The target is a DUF2690 domain-containing protein from Bacillales.

Target sequence: MNKKTFFLSLFLLFTGSFTFNLEVFAEDHPYDGKTPSYNNCDGSVETKRSSYLKGPDNSNIGIVELRFSNMCKTAWARITMFKPIVWPWKANAFITRNTDGKRFSCESAGGNGEVLNGQTFCYTPMVYNLDPRTSYASGEYYLPNSDGVFQTRTDSY

Starting minibinder sequence: NRRYRNDPAWRQQQLQLAREQLQDYKQLYYKALEKQAQGDAASSKLVRLLKKMMQATEKYIKQLEQ

Predicted complex (target, then binder):
Amino acid sequence: MNKKTFFLSLFLLFTGSFTFNLEVFAEDHPYDGKTPSYNNCDGSVETKRSSYLKGPDNSNIGIVELRFSNMCKTAWARITMFKPIVWPWKANAFITRNTDGKRFSCESAGGNGEVLNGQTFCYTPMVYNLDPRTSYASGEYYLPNSDGVFQTRTDSY
Amino acid sequence: NRRYRNDPAWRQQQLQLAREQLQDYKQLYYKALEKQAQGDAASSKLVRLLKKMMQATEKYIKQLEQ
């Protein structure tokens, strides 16, 4: 009898307290996490925001873009490095929706993977971004296991 | 998302890119050392970072040359 009483007491303690975060409940959409070519979304695209990635001498070494599909009302991020990646450096991009914190990277399903050696760019999957939603793009160029990180983000759209 | 480790053309392109990158880091490194010698304390972090960047690039060049 004691083991059953103990489990019941423990269960009640865990089930008796919870909090809702309304941002966590916002707004999954069928386009969230889809590659930009899904449903021809990348057929009508504008760059709505951009930000230059600065290197150690404050020169422009790449650009981060918030891409927007007018057809699908979706947003995604693209990073373009102005020189090809050379090991051990890495580059990645991220899309973040402000209304619920949904976030994907180039490495997420629906993206094309992080920027490989000899390549210059990667893109993330989409988030649905119809008003009143807003999103921003961000990106990084970094040396793993060190303080060598160069990063930027766009304004929100 | 592939690496072409045994492709001679890819290796030569990577060597050229890595050697150019090393040259660029050396230029920035000596510029940062000059500012550090002039008393710019902020340059000390940049000097350490550039040293790491050069060392990593030199290691990669040696690997590609094998």

All structures and binding effects described here are computed predictions that await experimental testing.

## Step 1: Leu28

Changing leucine 28 to glutamate, in the binder's first helix, is predicted to be deleterious. Leucine packs against target Asp57, whereas the glutamate variant cannot be placed on the target with confidence. Repulsion between neighboring carboxylates is a plausible cause. The starting design remains the incumbent, the best design so far.

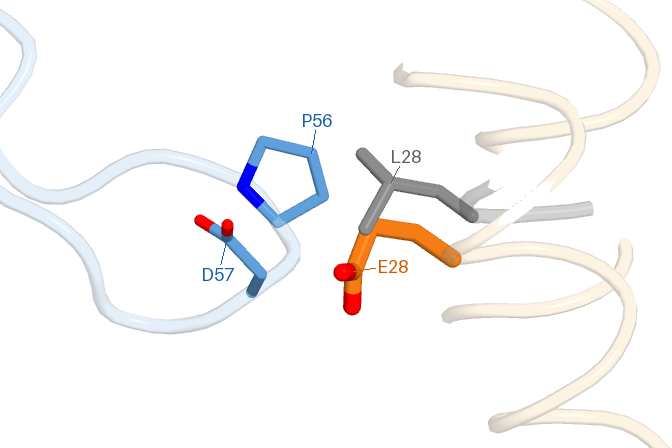
Leucine 28 to glutamate near target Pro56 and Asp57, with the old side chain gray, the new one orange and target residues blue. Each close-up shows one of several predicted models, with close polar atoms joined by dashes; the description keeps to bonds found in a majority of the models.

## Step 2: Gln63

Substituting glutamine 63 to lysine in the second helix is predicted to be neutral. Glutamine only grazes target Trp87 and lysine makes no lasting contact, so little seems to be at stake. The incumbent stays.

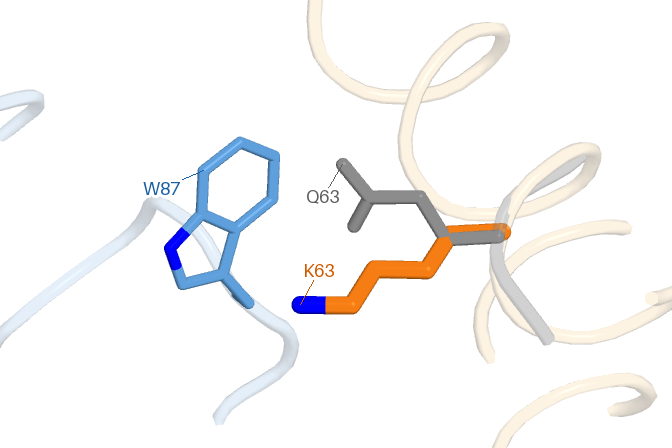
Glutamine 63 to lysine beside target Trp87.

## Step 3: Asn1 and Gln21

Together, asparagine 1 to serine and glutamine 21 to histidine rank lower and are discarded. The binder's N-terminal loop loses its packing on target Leu116. In the first helix, histidine preserves the contact with target Val86 and adds a hydrogen bond to the backbone of Pro84. Neither substitution can be blamed individually.

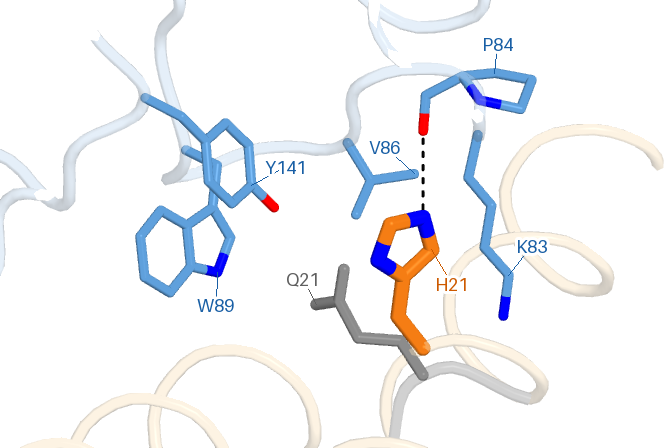
Glutamine 21 to histidine near target Pro84, Val86 and Tyr141.

## Step 4: Trp10

With tryptophan 10 to phenylalanine, in the first helix, predicted affinity is higher. Tryptophan merely brushes target Asn117, while phenylalanine rests on both Asn117 and Gly118, suggesting that the smaller ring fits this loop better.

Binder Gln14 gains a hydrogen bond to the backbone of target Ile85, and binder Leu28 reaches target Pro56. Binder Asn1 and Gln21 lose packing, and binder Asp24 loses its salt bridge to target Lys83. This variant becomes the incumbent.

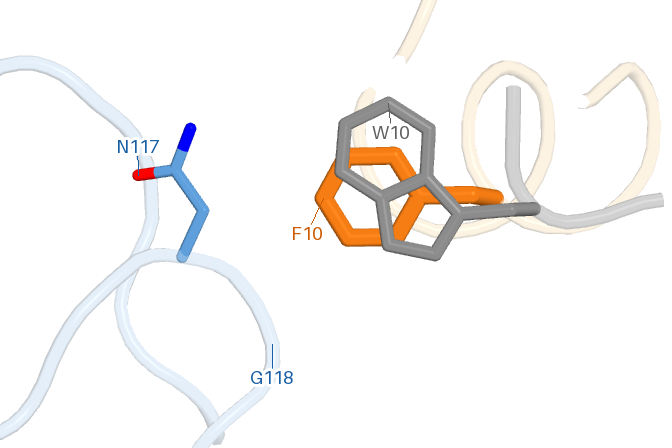
Tryptophan 10 to phenylalanine beside target Asn117 and Gly118.

## Step 5: Tyr60

The substitution of tyrosine 60 to arginine in the second helix is inferior by the score and is dropped. Tyrosine covers target Val86 and Trp87, but arginine retains only Trp87. A broad ring probably suits this nonpolar surface better than a flexible, charged chain, even though binder Asp24 regains its salt bridge.

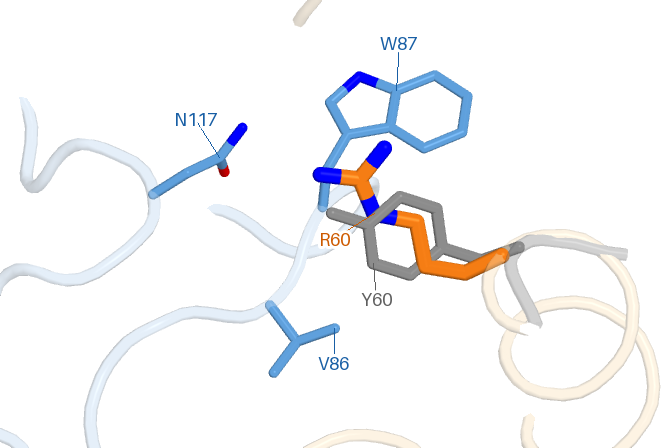
Tyrosine 60 to arginine near target Val86 and Trp87.

## Step 6: Leu49 and Leu50

A variant combining leucine 49 to isoleucine and leucine 50 to phenylalanine, both in the second helix, is predicted to bind worse. Ile49 gives up packing on target Phe150 and only skims Asp147 and Gly148, while Phe50 keeps the contact with target Pro56. The lost packing may matter, but the effects cannot be separated. Both leucines stay.

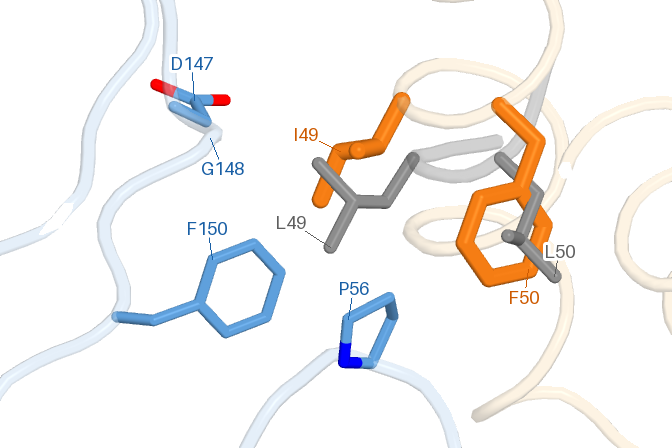
Leucine 49 to isoleucine and leucine 50 to phenylalanine, with target Pro56, Asp147, Gly148 and Phe150.

## Step 7: Phe10 and Leu17

Pairing phenylalanine 10 to serine with leucine 17 to methionine lowers predicted affinity. Serine loses the ring's contacts with target Asn117 and Gly118, and methionine sits only loosely against target Pro84 and Val86, where leucine packs.

The binder shifts, and its Gln14 loses the bond to target Ile85. New contacts from binder Gln21 and Tyr25 apparently cannot offset looser packing along the first helix. The pair is rejected.

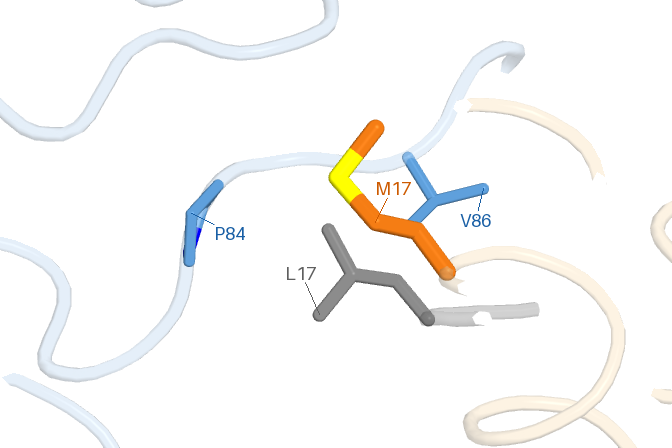
Leucine 17 to methionine beside target Pro84 and Val86.

## Step 8: Leu28

Changing leucine 28 to histidine ranks below the incumbent, which stands. Histidine packs on target Asp57 and hydrogen-bonds to it, but no longer packs on Pro56. The new bond may not repay the cost of stripping water from polar groups.

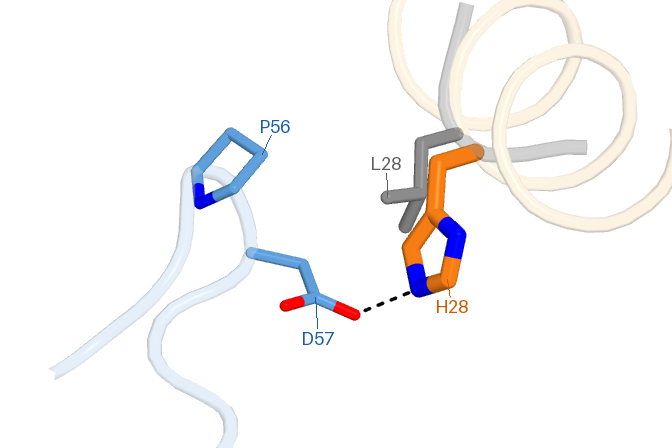
Leucine 28 to histidine beside target Pro56 and Asp57.

## Step 9: Leu28

Leucine 28 to arginine is also predicted to be deleterious and is set aside. Arginine packs on target Asp57 and forms a salt bridge with it, but loses Pro56. Since acidic, polar and basic replacements all rank lower, this position seems to prefer a nonpolar side chain despite the nearby charge.

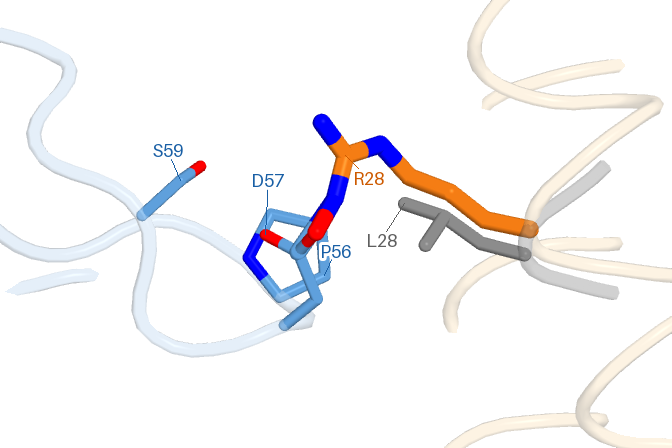
Leucine 28 to arginine near target Pro56, Asp57 and Ser59.

## Step 10: Arg48

Substituting arginine 48 to asparagine leaves predicted affinity about the same. Neither side chain engages the target consistently from this position in the second helix, which probably explains why the charge is dispensable. The incumbent is unchanged.

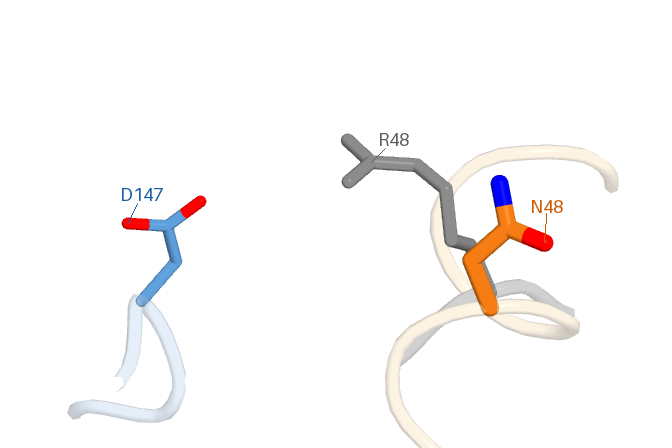
Arginine 48 to asparagine, with target Asp147.

## Step 11: Gln21

With glutamine 21 to arginine, the binder is predicted to bind worse, so glutamine stays. Glutamine lightly touches target Val86, Trp89 and Tyr141. Arginine hydrogen-bonds to the backbone of target Pro84 but presses against the like-charged Lys83.

That repulsion, and the loss of binder Gln14's bond to target Ile85, may outweigh the restored salt bridge from binder Asp24 and a hydrogen bond from binder Tyr25 to target Tyr141.

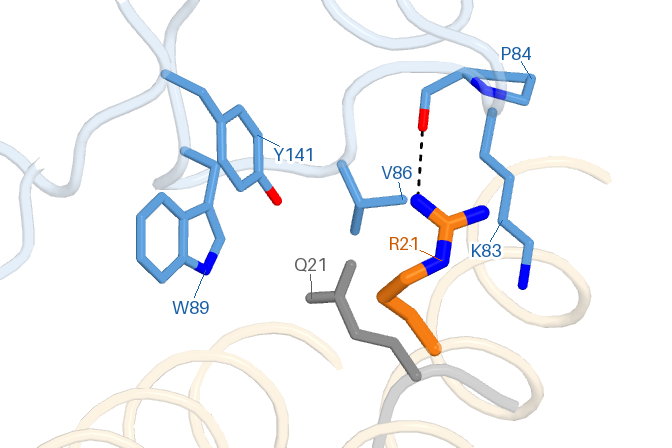
Glutamine 21 to arginine near target Lys83, Pro84 and Val86.

## Step 12: Lys52

Lysine 52 to leucine, in the second helix, is predicted to be neutral and is not adopted. A salt bridge to target Asp147 gives way to packing on target Leu143, and the two interactions appear to be of similar value.

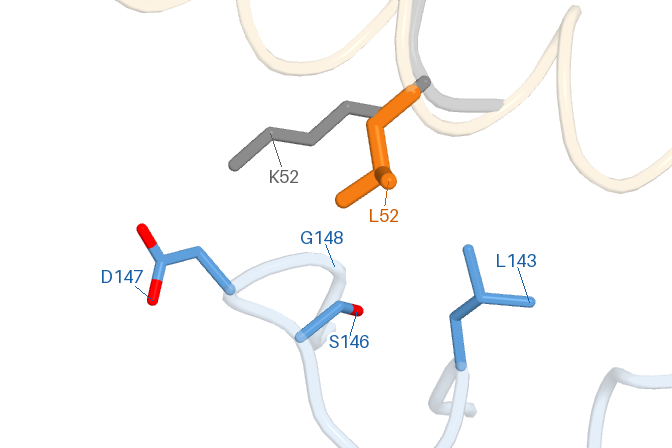
Lysine 52 to leucine near target Leu143 and Asp147.

## Step 13: Arg3 and Ala56

The combination of arginine 3 to glutamine and alanine 56 to isoleucine is predicted to be beneficial and becomes the incumbent. Position 3, in the N-terminal loop, makes no persistent target contact before or after. In the second helix, isoleucine keeps alanine's contact with target Pro88 and extends to Leu143.

Binder Gln14 also gains a hydrogen bond to the backbone of target Trp87, and binder Gln21 packs on target Val86 again. Fuller hydrophobic packing is a reasonable explanation, although neither substitution is tested alone.

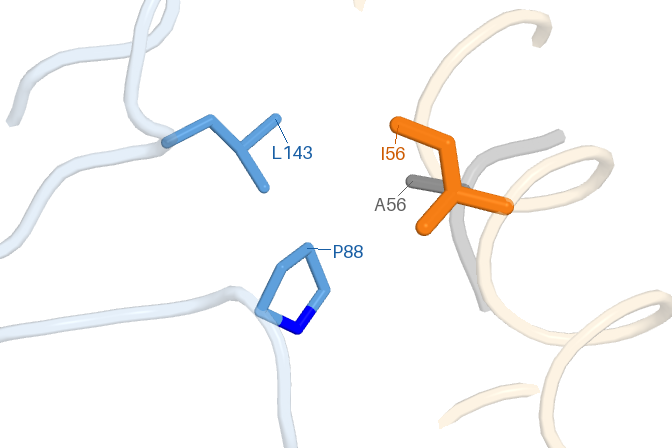
Alanine 56 to isoleucine beside target Pro88 and Leu143.

## Step 14: Leu28

Leucine 28 to isoleucine is superior by the score and is carried forward. Isoleucine packs on target Asp57 but no longer on Pro56, which binder Leu46 now contacts. Binder Asp24 recovers its salt bridge to target Lys83. The branched side chain keeps the site nonpolar and may let the helices settle more favorably.

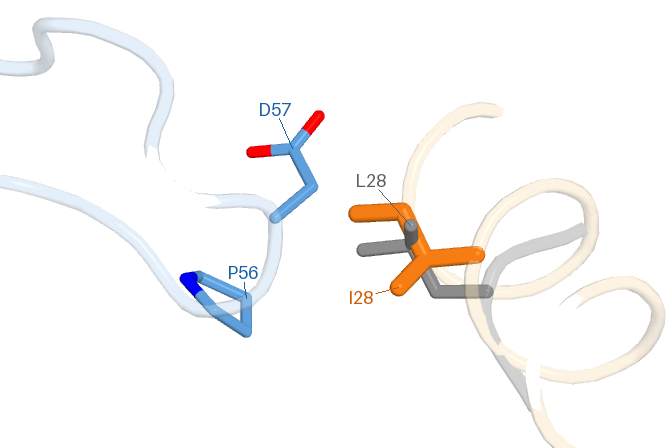
Leucine 28 to isoleucine beside target Pro56 and Asp57.

## Step 15: Leu17 and Tyr60

Predicted affinity is far lower when leucine 17 to glutamate accompanies tyrosine 60 to isoleucine. Glutamate still contacts target Pro84 but puts a charge against its nonpolar ring. Isoleucine keeps target Trp87 and trades Val86 for Pro88.

Binder Gln21 and Ile56 lose packing contacts, and binder Tyr25 loses its hydrogen bond to target Trp89, while binder Leu49, Met53 and Gln63 gain contacts. Either substitution could drive the decline, and neither is kept.

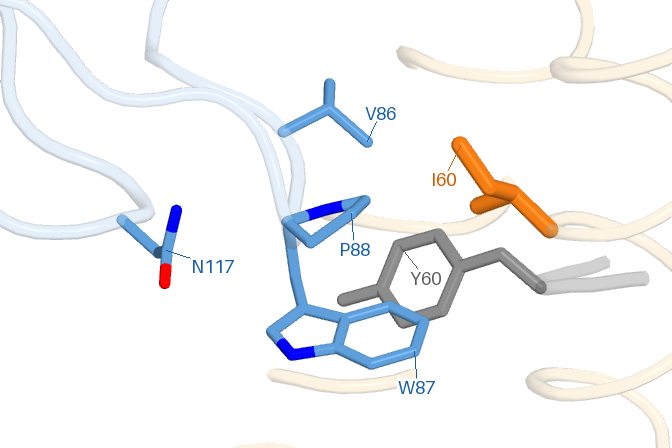
Tyrosine 60 to isoleucine near target Val86, Trp87 and Pro88.

## Step 16: Ala18

Alanine 18 to leucine, in the first helix, ranks far lower and is discarded. Alanine has only slight contact with target Val86, and leucine packs against it, but the binder shifts.

Despite some new packing elsewhere, binder Phe10, Gln14 and Leu17 lose their respective contacts with target Asn117, Ile85 and Pro84. The larger side chain probably wedges the helix out of position.

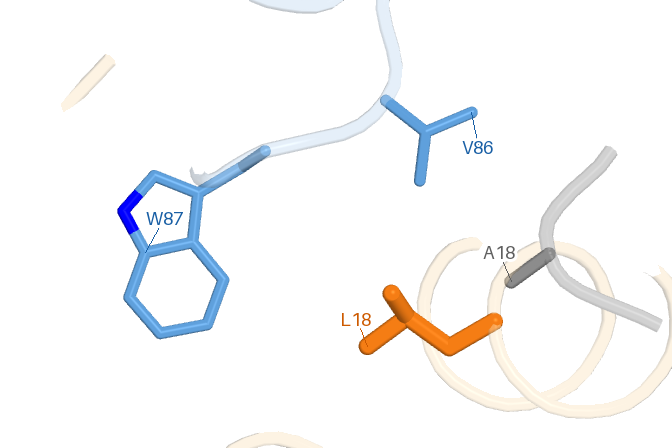
Alanine 18 to leucine near target Val86 and Trp87.

## Step 17: Arg48

Changing arginine 48 to lysine makes no appreciable difference to predicted binding. Like arginine and asparagine, lysine forms no stable target contact here, and the incumbent stays.

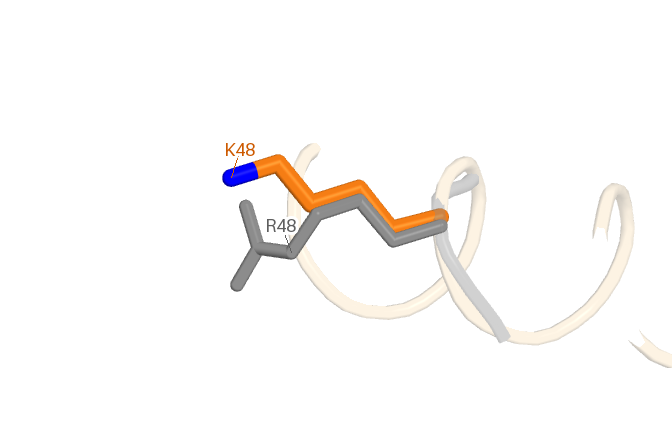
Arginine 48 to lysine, with no target residue close enough to be drawn.

## The final design

The best design comes from step 14 and carries arginine 3 to glutamine, tryptophan 10 to phenylalanine, leucine 28 to isoleucine and alanine 56 to isoleucine. It ranks far above the starting design, and its interface is predicted with confidence.

Final sequence: NRQYRNDPAFRQQQLQLAREQLQDYKQIYYKALEKQAQGDAASSKLVRLLKKMMQITEKYIKQLEQ

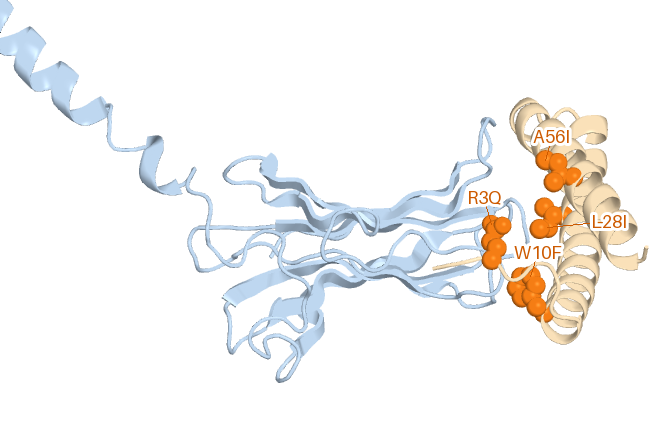
The final complex, with the target pale blue, the binder pale orange and side chains that differ from the start as orange spheres.

## What the predictions favor

The predictions favor close, largely nonpolar packing along the target's loop from Pro84 to Pro88 and the adjoining Trp89. Binder Leu17, Tyr60, Ile56 and Met53 cover target Pro84, Val86 and Trp87, Pro88 and Leu143, and Trp89, respectively. On the flanks, binder position 10 favors a compact aromatic ring against target Asn117, and position 28 an aliphatic side chain against target Asp57, with binder Leu46 and Leu50 on target Pro56.

Polar contacts complete the modelled interface. Binder Gln14 bonds to the backbone of target Ile85 and Trp87, binder Gln21 to target Tyr141, and binder Tyr25 to target Trp89, while binder Asp24 pairs with target Lys83. Binder positions 48, 52 and 63 tolerate the replacements tried.

The predictions argue against bulk at binder position 18, polar or charged side chains at 28, and arginine at 21 or 60. An added hydrogen bond or salt bridge is no assurance of better predicted binding, particularly when existing packing is lost.